# Editing a nanobody against an iron chaperone

A lone lysine stands among glutamates and hydrophobic side chains on one largely helical face of an iron chaperone from *Ruoffia tabacinasalis*. That face was the target of the nanobody followed here. All structures and binding outcomes were computed, and none was measured.

Target sequence: METFEEYLNTMGDPEHKEKLTEILVWVKEHYPNLNTRIAWNQPMFTNEGTYIIGFSHSKGHISLAPEVKPIKEFKEEIEALGLSHTNNIIRIKWTDPTPFSLIDTLIKYNLEDKAGYTKFWR

Starting nanobody: QVQLVESGGGLVQAGGSLRLSCVVSGSITGPHILGWYRQAPGKQRELVAAISGYGKTYYVDSVKGRFTISKDNAKKTVYLQMNSLKPEDTADYFCNLENVLNPRSQVWGQGTQVTVSS

Predicted starting complex, target first:
């Protein structure tokens, strides 16, 4: 699996596929400088070789993975939106409204905080 | 199949202007990014400017305020207006179409040479 299209085509539920497609397209269209890749069978966005944000899904939700540091930084905003999270992921239920402003905040934070990074992970 | 044809390159004095055009033949399907890249001799090809399907633009810092990317959907054409040109802008300029969901299906134009004399 090498493209977002191939990943999305593995999804059986058309409404889930549409929701995740909308998010991936939104990110690339708002951040056209980000590169897209599949790593560990998951859609990811990178900037000059460093990881910025990634996505995956399960039966119940989309998982949003911005690394540990942004989750700690924006914990109160995440919880105020009613989204559950771990240290590593934020969960967006299929029935939740898509939190585009949070996604934008996480990407901007990582682009700034990882400016000049050469390693894939923090 | 989609093809990209650039035009508008040439020789210009420093401080001058050029407008590059990229005509898209064929049908673009799905979410896409149109971009201008450049490659100076001995250097890697670099993104200069990009425009999304809904019109969000991006510029590298070295060209901000001098270059403007735009598109005309009726003419299926993307433009790069280059003002206040510097010798450092000398390069081959390439139009690119990237499919958001399948970036391996990228399409490149043949390139158009821009030479900025001092």
């Amino acid at each position: 699996m090498e493209t977002f299209e191939e990943y999305l085509n593995t999804m059986g539920d058309p409404e889930h596929k549409e929701k995740l497609t909308e998010i991936l397209v939104w990110v690339k269209e708002h951040y056209p400088n980000l590169n897209t890749r599949i790593a560990w069978n998951q859609p990811m966005f990178t900037n000059e070789g460093t990881y910025i944000i990634g996505f995956s899904h399960s039966k119940g939700h989309i998982s949003l993975a911005p690394e540990v540091k942004p989750i700690k930084e924006f914990k109160e905003e995440i919880e105020a939106l009613g989204l559950s999270h771990t240290n590593n992921i934020i969960r967006i239920k299929w029935t939740d409204p898509t939190p585009f402003s949070l996604i934008d905040t996480l990407i901007k934070y990582n682009l700034e905080d990882k400016a000049g990074y050469t390693k894939f992970w923090r | 199949q989609v093809q990209l044809v650039e035009s508008g390159g040439g020789l210009v004095q420093a401080g001058g202007s050029l407008r590059l055009s990229c005509v898209v033949s064929g049908s673009i399907t799905g979410p896409h990014i149109l971009g201008w890249y450049r490659q100076a001799p001995g250097k890697q090809r670099e993104l200069v400017a990009a425009i999304s399907g809904y019109g969000k633009t991006y510029y590298v810092d070295s060209v901000k305020g001098r270059f403007t990317i735009s598109k005309d959907n009726a003419k299926k054409t993307v433009y790069l207006q280059m003002n206040s040109l510097k010798p450092e802008d000398t390069a081959d300029y390439f139009c690119n179409l990237e499919n958001v969901l399948n970036p391996r299906s990228q399409v490149w134009g043949q390139g158009t040479q821009v030479t900025v004399s001092s």

Numbering runs sequentially along each chain, without an antibody numbering scheme. Of the nanobody's binding loops, CDR1 and CDR2 initially faced the target's stretch from Val25 to Asn33. CDR3 met the target's lysine, Lys28, and reached the residues near its N-terminus. Each trial edited the best design so far, called the template, and was compared with it. Only improvements were carried forward.

## Trial 1: Valine 100 to isoleucine

Introducing isoleucine in place of valine 100 was predicted to raise binding. In CDR3, Val100 had rested against the target's Val25 and Lys28. Isoleucine kept those contacts and also reached Glu29. Lysine and glutamate have hydrocarbon stems beneath their charged tips, so the extra carbon probably covered more nonpolar surface. This variant became the template.

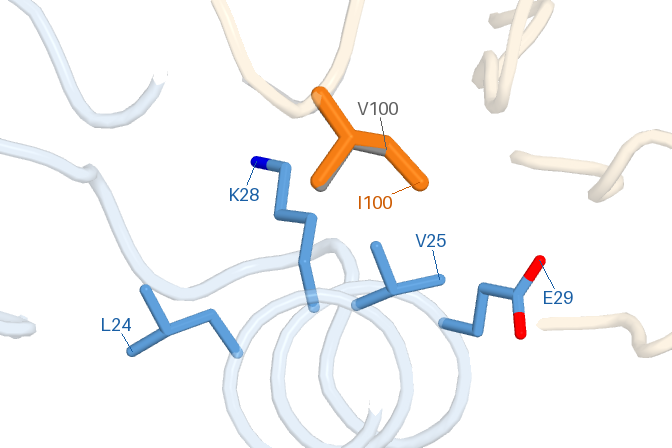
Valine 100 to isoleucine, with the old side chain in gray, the new one in orange and the target's Leu24, Val25, Lys28 and Glu29 in blue. These views use one predicted model apiece and draw its polar contacts as dashes; the text follows the consensus of the predictions, so the two can differ.

## Trial 2: Tyrosine 54 to arginine

With tyrosine 54 changed to arginine, the modelled grip on the target tightened. The CDR2 tyrosine had leaned on the target's Glu29, whereas arginine formed salt bridges with Glu22 and Glu29. The nanobody's Ser52 also gained a hydrogen bond to Glu29, and its Lys56 settled against the same residue. A long, positive side chain appeared to suit this acidic patch, and Arg54 joined Ile100 in the template.

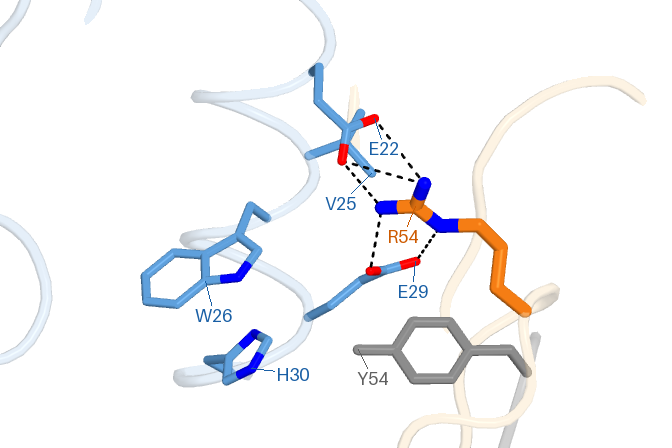
Tyrosine 54 to arginine, shown with the target's Glu22, Val25, Trp26, Glu29 and His30.

## Trial 3: Alanine 50 to glycine

The calculation for alanine 50 to glycine gave essentially unaltered binding. The methyl group of this CDR2 alanine had touched the target's Pro32, and glycine made no lasting contact. Ile33 in CDR1 picked up Pro32, which may have offset the loss. The template kept alanine.

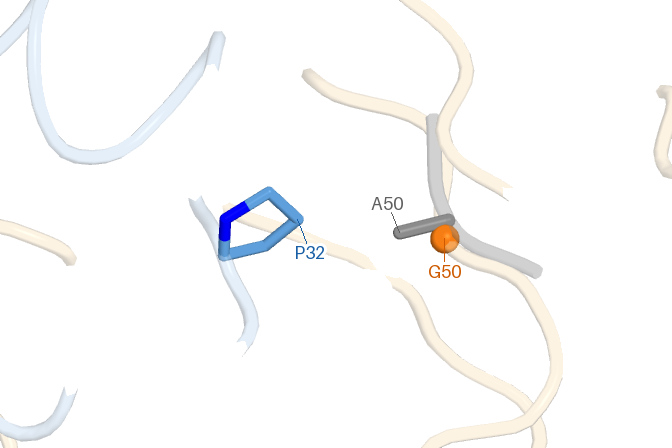
Alanine 50 to glycine, beside the target's Pro32.

## Trial 4: Glutamate 98 to alanine, isoleucine 100 to tryptophan

Changing glutamate 98 to alanine and isoleucine 100 to tryptophan was predicted to lower binding sharply. Both CDR3 residues had engaged the target's Lys28, Glu98 through a salt bridge and Ile100 through packing that extended to Val25. The variant could not be placed reliably on the target. Lost charge pairing, an oversized ring or both could have been responsible, and the pair was discarded.

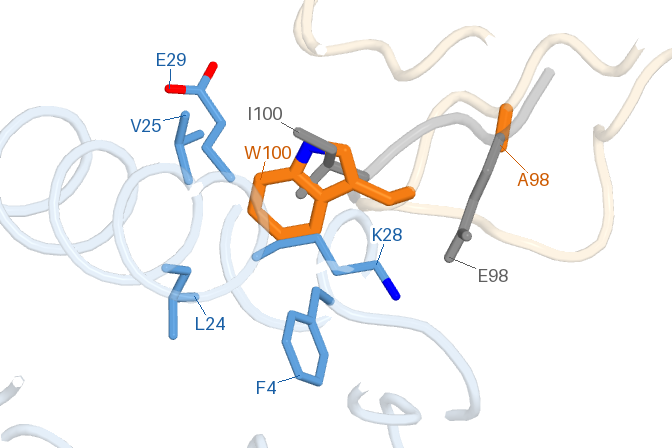
Glutamate 98 to alanine and isoleucine 100 to tryptophan, with the target's Phe4, Leu24, Val25, Lys28 and Glu29.

## Trial 5: Leucine 101 to phenylalanine

The predicted grip of the leucine 101 to phenylalanine variant loosened. Leu101 in CDR3 had nestled against the target's Phe4, Glu5 and Leu8, with backbone-to-backbone hydrogen bonds to Phe4 and Glu5. Phenylalanine preserved all of this and added Thr21 and Val25, while the nanobody's Tyr58 lost touch with the target's Asn33. The contacts did not clearly explain the decline, though a rigid ring may have fitted this hydrophobic patch less comfortably. Leucine stayed.

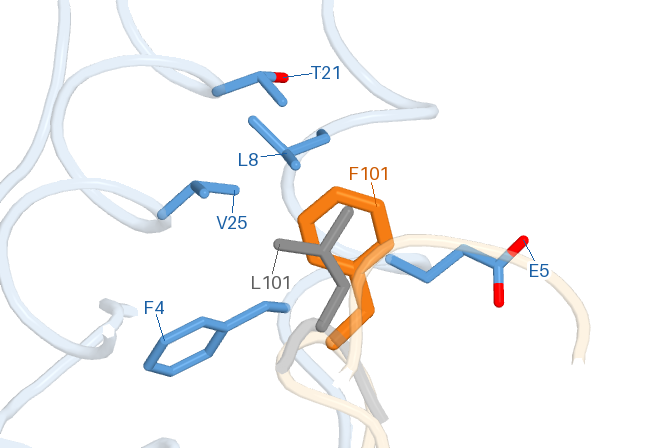
Leucine 101 to phenylalanine, among the target's Phe4, Glu5, Leu8, Thr21 and Val25.

## Trial 6: Tyrosine 58 to phenylalanine

For tyrosine 58 to phenylalanine, computed binding was about the same. Either ring at this CDR2 position lay against the target's Pro32 and Asn33. The two residues differ only by a hydroxyl group, which apparently contributed little. The template was unchanged.

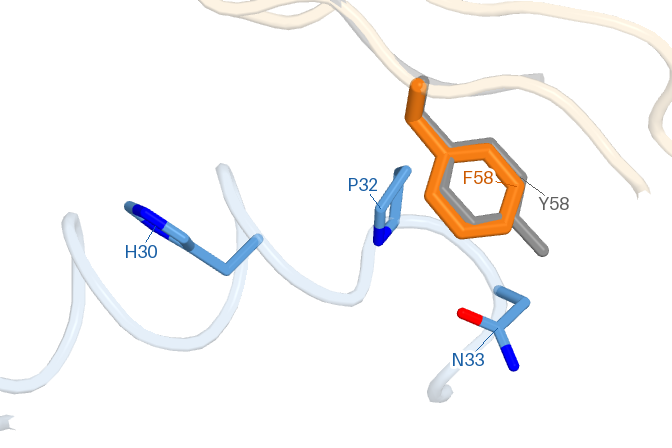
Tyrosine 58 to phenylalanine, near the target's His30, Pro32 and Asn33.

## Trial 7: Arginine 54 to asparagine

Replacing arginine 54 with asparagine was expected to lower binding. The salt bridges to the target's Glu22 and Glu29 gave way to a glancing contact with Glu29, and the nanobody's Ser52 lost its hydrogen bond there. Asparagine is polar but short and uncharged, which suggested that polarity alone was not enough for this acidic patch. Arginine was retained.

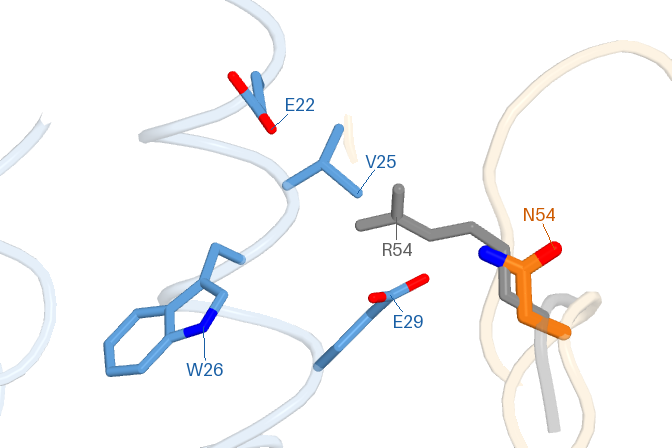
Arginine 54 to asparagine, facing the target's Glu22, Val25, Trp26 and Glu29.

## Trial 8: Serine 52 to phenylalanine, glutamate 98 to aspartate

With serine 52 changed to phenylalanine and glutamate 98 to aspartate, the modelled grip loosened greatly. Ser52 in CDR2 had sat against the target's Glu29 and hydrogen-bonded to it, while Glu98 had paired with Lys28. No dependable binding arrangement emerged for the variant. Phenylalanine is bulky and lacks serine's hydroxyl, and aspartate holds its charge on a shorter arm than glutamate. Either could have done the damage, and neither was kept.

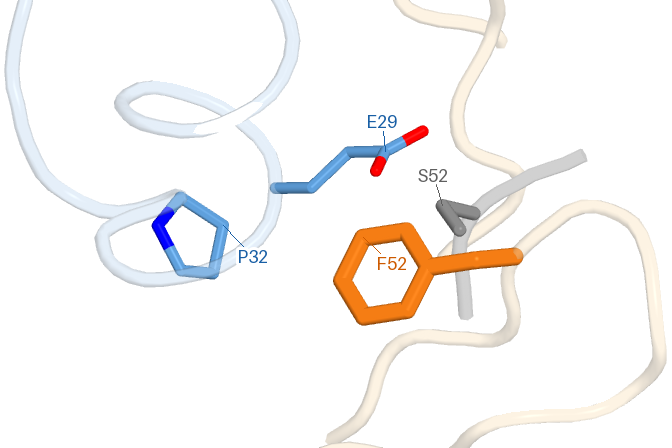
Serine 52 to phenylalanine, with the target's Glu29 and Pro32.

## Trial 9: Lysine 56 to tyrosine, tyrosine 58 to histidine

Computed binding for lysine 56 to tyrosine together with tyrosine 58 to histidine was little changed. In CDR2, Tyr56 covered the target's Glu29 and His30 just as lysine had. His58 held on to Pro32 but let go of Asn33. Unless the effects cancelled, neither the charge at 56 nor the contact with Asn33 mattered much. The template stood.

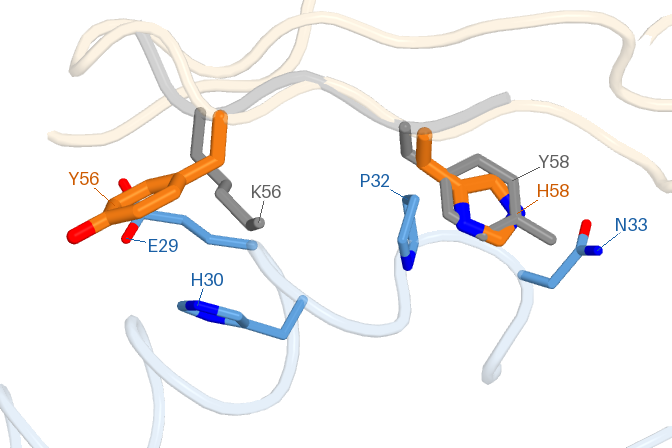
Lysine 56 to tyrosine and tyrosine 58 to histidine, along the target's Glu29, His30, Pro32 and Asn33.

## Trial 10: Leucine 101 to isoleucine

Introducing isoleucine in place of leucine 101 lowered predicted binding. The backbone hydrogen bonds and packing with the target's Phe4 and Glu5 survived, but the contact with Leu8 disappeared. A new hydrogen bond from the nanobody's Asn102 to Glu5 did not make up the difference. Isoleucine has leucine's atoms but branches closer to the backbone. Taken with the phenylalanine result, this suggested that the patch selected for shape as well as hydrophobicity, and leucine remained.

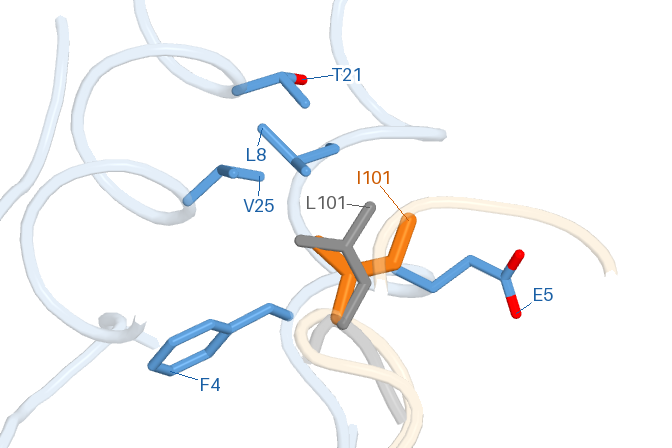
Leucine 101 to isoleucine, among the target's Phe4, Glu5, Leu8, Thr21 and Val25.

## Trial 11: Arginine 54 to lysine

The computed grip of the arginine 54 to lysine variant neither tightened nor loosened appreciably. Lysine only brushed the target's Glu29, without arginine's salt bridges to Glu22 and Glu29. The nanobody's Ser52 hydrogen bond and Lys56 contact with Glu29 also vanished. Asparagine had suffered similar losses and fared worse, so positive charge near the acidic patch may have counted for more than any particular bridge. The template kept arginine.

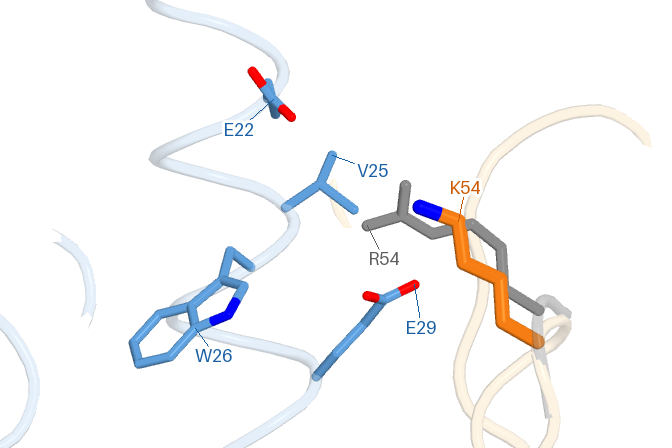
Arginine 54 to lysine, facing the target's Glu22, Val25, Trp26 and Glu29.

## Trial 12: Serine 52 to aspartate, arginine 104 to threonine

The calculation for serine 52 to aspartate with arginine 104 to threonine gave far weaker binding. Where serine had offered a hydrogen bond, Asp52 put a negative charge beside the target's Glu29. In CDR3, Thr104 gave up arginine's salt bridge to Glu2 and merely grazed Thr3. The nanobody's Lys56 also left Glu29 and His30, although Leu101 gained Thr21. Both edits made the nanobody more negative against an acidic surface, a plausible cause that could not be pinned on either alone. The pair was dropped.

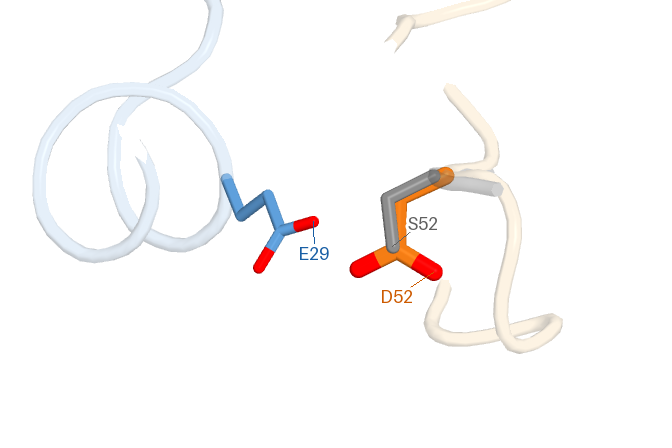
Serine 52 to aspartate, next to the target's Glu29.

## Trial 13: Isoleucine 100 to alanine, leucine 101 to serine

Changing isoleucine 100 to alanine and leucine 101 to serine was predicted to lower binding severely. Ile100 had covered the target's Val25 and Lys28, and Leu101 had lain against Phe4, Glu5 and Leu8. With both side chains shortened, the position of the nanobody became uncertain. The joint loss of hydrophobic bulk was the likely reason, and the template kept both original residues.

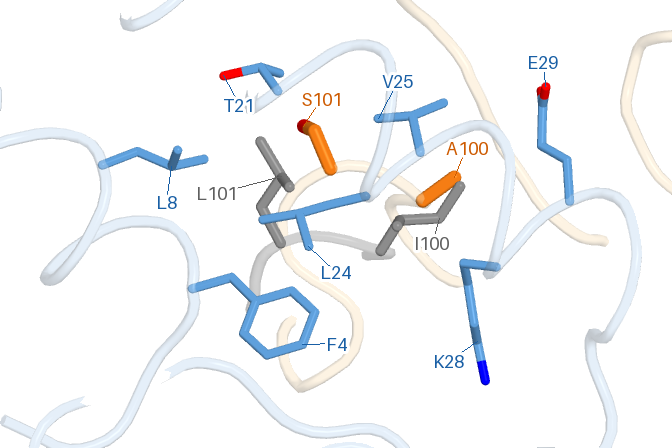
Isoleucine 100 to alanine and leucine 101 to serine, with target residues including Phe4, Leu8, Val25 and Lys28.

## Trial 14: Asparagine 102 to histidine

With asparagine 102 changed to histidine, the modelled grip held roughly steady. Histidine kept this CDR3 position's contact with the target's Thr3 and added packing and a hydrogen bond with Glu5. The neighboring Pro103 gained contacts with the target's Thr3, Phe4 and Thr36, but Arg104 lost its salt bridge to Glu2. The loop seemed to trade contacts for no net benefit, so the edit was not adopted.

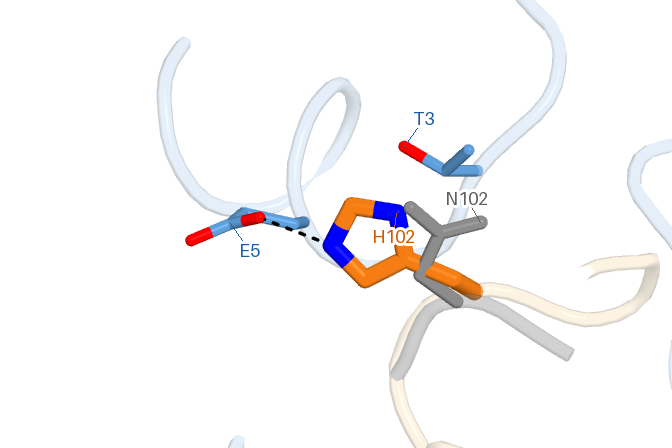
Asparagine 102 to histidine, beside the target's Thr3 and Glu5.

## Trial 15: Lysine 56 to isoleucine, tyrosine 58 to asparagine

For lysine 56 to isoleucine combined with tyrosine 58 to asparagine, computed binding was about level with the template. Ile56 took over lysine's contacts with the target's Glu29 and His30. Asn58 stayed against Pro32, lost Asn33 and hydrogen-bonded to the backbone of His30. This part of CDR2 again appeared to accept quite different chemistry. Neither edit was carried forward.

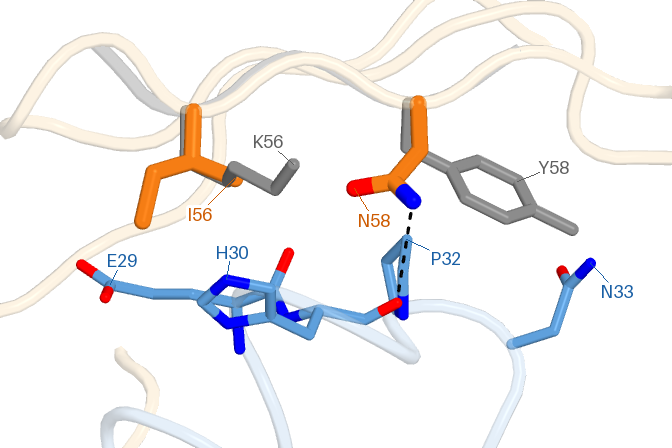
Lysine 56 to isoleucine and tyrosine 58 to asparagine, along the target's Glu29, His30, Pro32 and Asn33.

## Trial 16: Lysine 56 to valine, proline 103 to alanine

Changing lysine 56 to valine and proline 103 to alanine was predicted to raise binding. Val56 met the target's Glu29 and His30 as lysine had, and Ala103 in CDR3, like proline, only skimmed Thr36. The contacts therefore did not explain the gain. Valine has less flexibility to lose on binding, and removing a proline can let a loop relax, but neither edit was tested alone. Both entered the template.

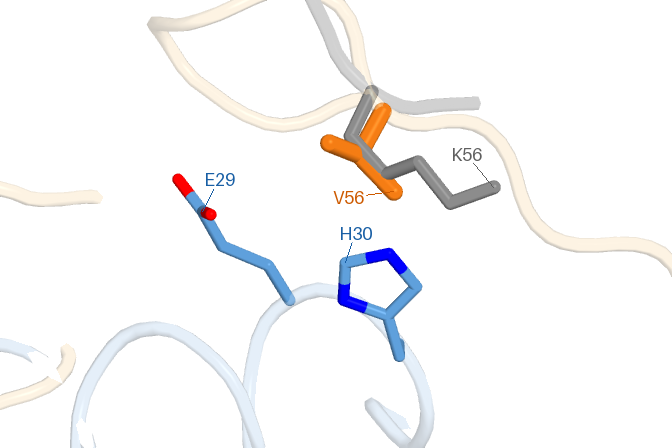
Lysine 56 to valine, against the target's Glu29 and His30.

## Trial 17: Tyrosine 58 to glycine

The predicted grip of the tyrosine 58 to glycine variant was neither noticeably tighter nor looser. Removing the side chain ended its contacts with the target's Pro32 and Asn33 and left no stable replacement. In line with the earlier edits here, the ring seemed to touch the target without contributing much. The template kept tyrosine.

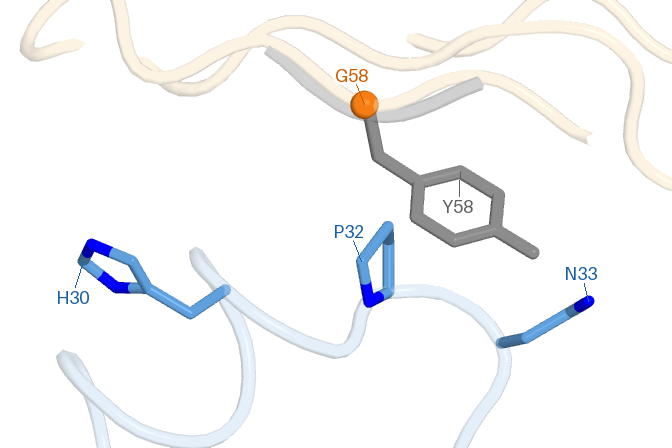
Tyrosine 58 to glycine, near the target's His30, Pro32 and Asn33.

## Trial 18: Arginine 104 to tyrosine

The calculation for arginine 104 to tyrosine gave much the same binding. In this template, arginine had formed salt bridges with the target's Glu2 and Glu6 and rested on Thr3. Tyrosine lay against Glu2 and Thr3 without charge pairing. Those bridges may have been worth little, or the ring's packing may have replaced them. Arginine stayed.

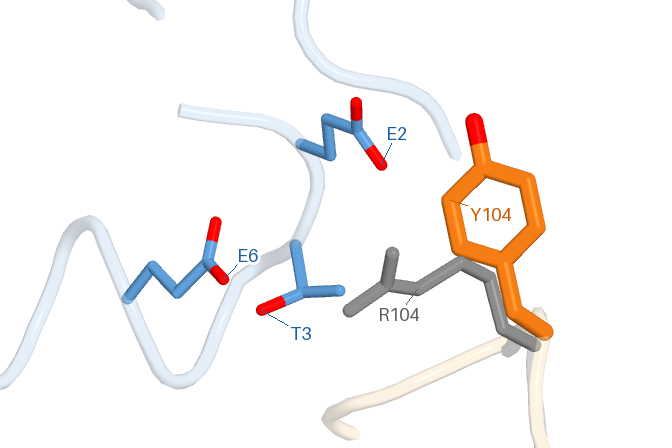
Arginine 104 to tyrosine, with the target's Glu2, Thr3 and Glu6.

## The final design

The best design was the template from trial 16. It carried tyrosine 54 to arginine, lysine 56 to valine, valine 100 to isoleucine and proline 103 to alanine. Its interface was modelled with confidence, and it was predicted to bind far better than the starting nanobody.

Final nanobody: QVQLVESGGGLVQAGGSLRLSCVVSGSITGPHILGWYRQAPGKQRELVAAISGRGVTYYVDSVKGRFTISKDNAKKTVYLQMNSLKPEDTADYFCNLENILNARSQVWGQGTQVTVSS

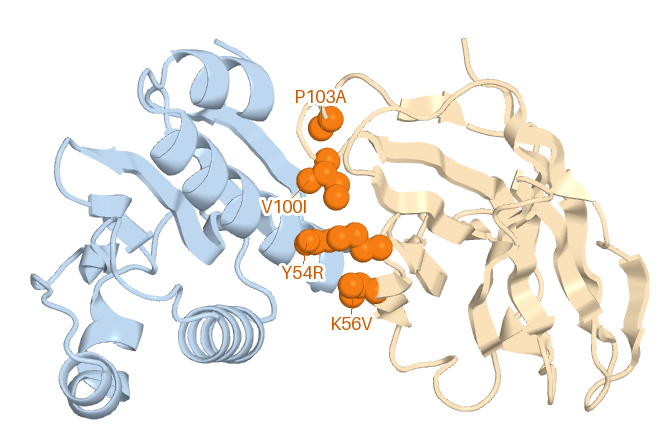
The final complex, with the target in pale blue, the nanobody in pale orange and the side chains that differ from the start as orange spheres.

## What this target wants from a binder

The predictions favored medium-sized aliphatic side chains in CDR3. Ile100 covered the target's Val25 and Lys28, while Leu101 fitted against Phe4 and Leu8 and hydrogen-bonded through its backbone to Phe4 and Glu5. A ring or an earlier branch at 101 was disfavored, as was shrinking both positions together.

They also favored complementary charge, with arginine or lysine at 54 facing the target's Glu29. Glu98 opposite the target's Lys28 and a small hydrogen-bonding Ser52 beside Glu29 looked worth preserving, although both were changed only in paired edits. Those pairs suggested avoiding bulk or negative charge at 52, tryptophan at 100 and a shortened side chain at 98.

Positions 50, 58 and 102 tolerated the changes tried, and 104 accepted tyrosine, while Val56 and Ala103 were favored as a pair. Overall, the predictions rewarded a well-shaped hydrophobic center with matching charges around it more than they rewarded additional contacts.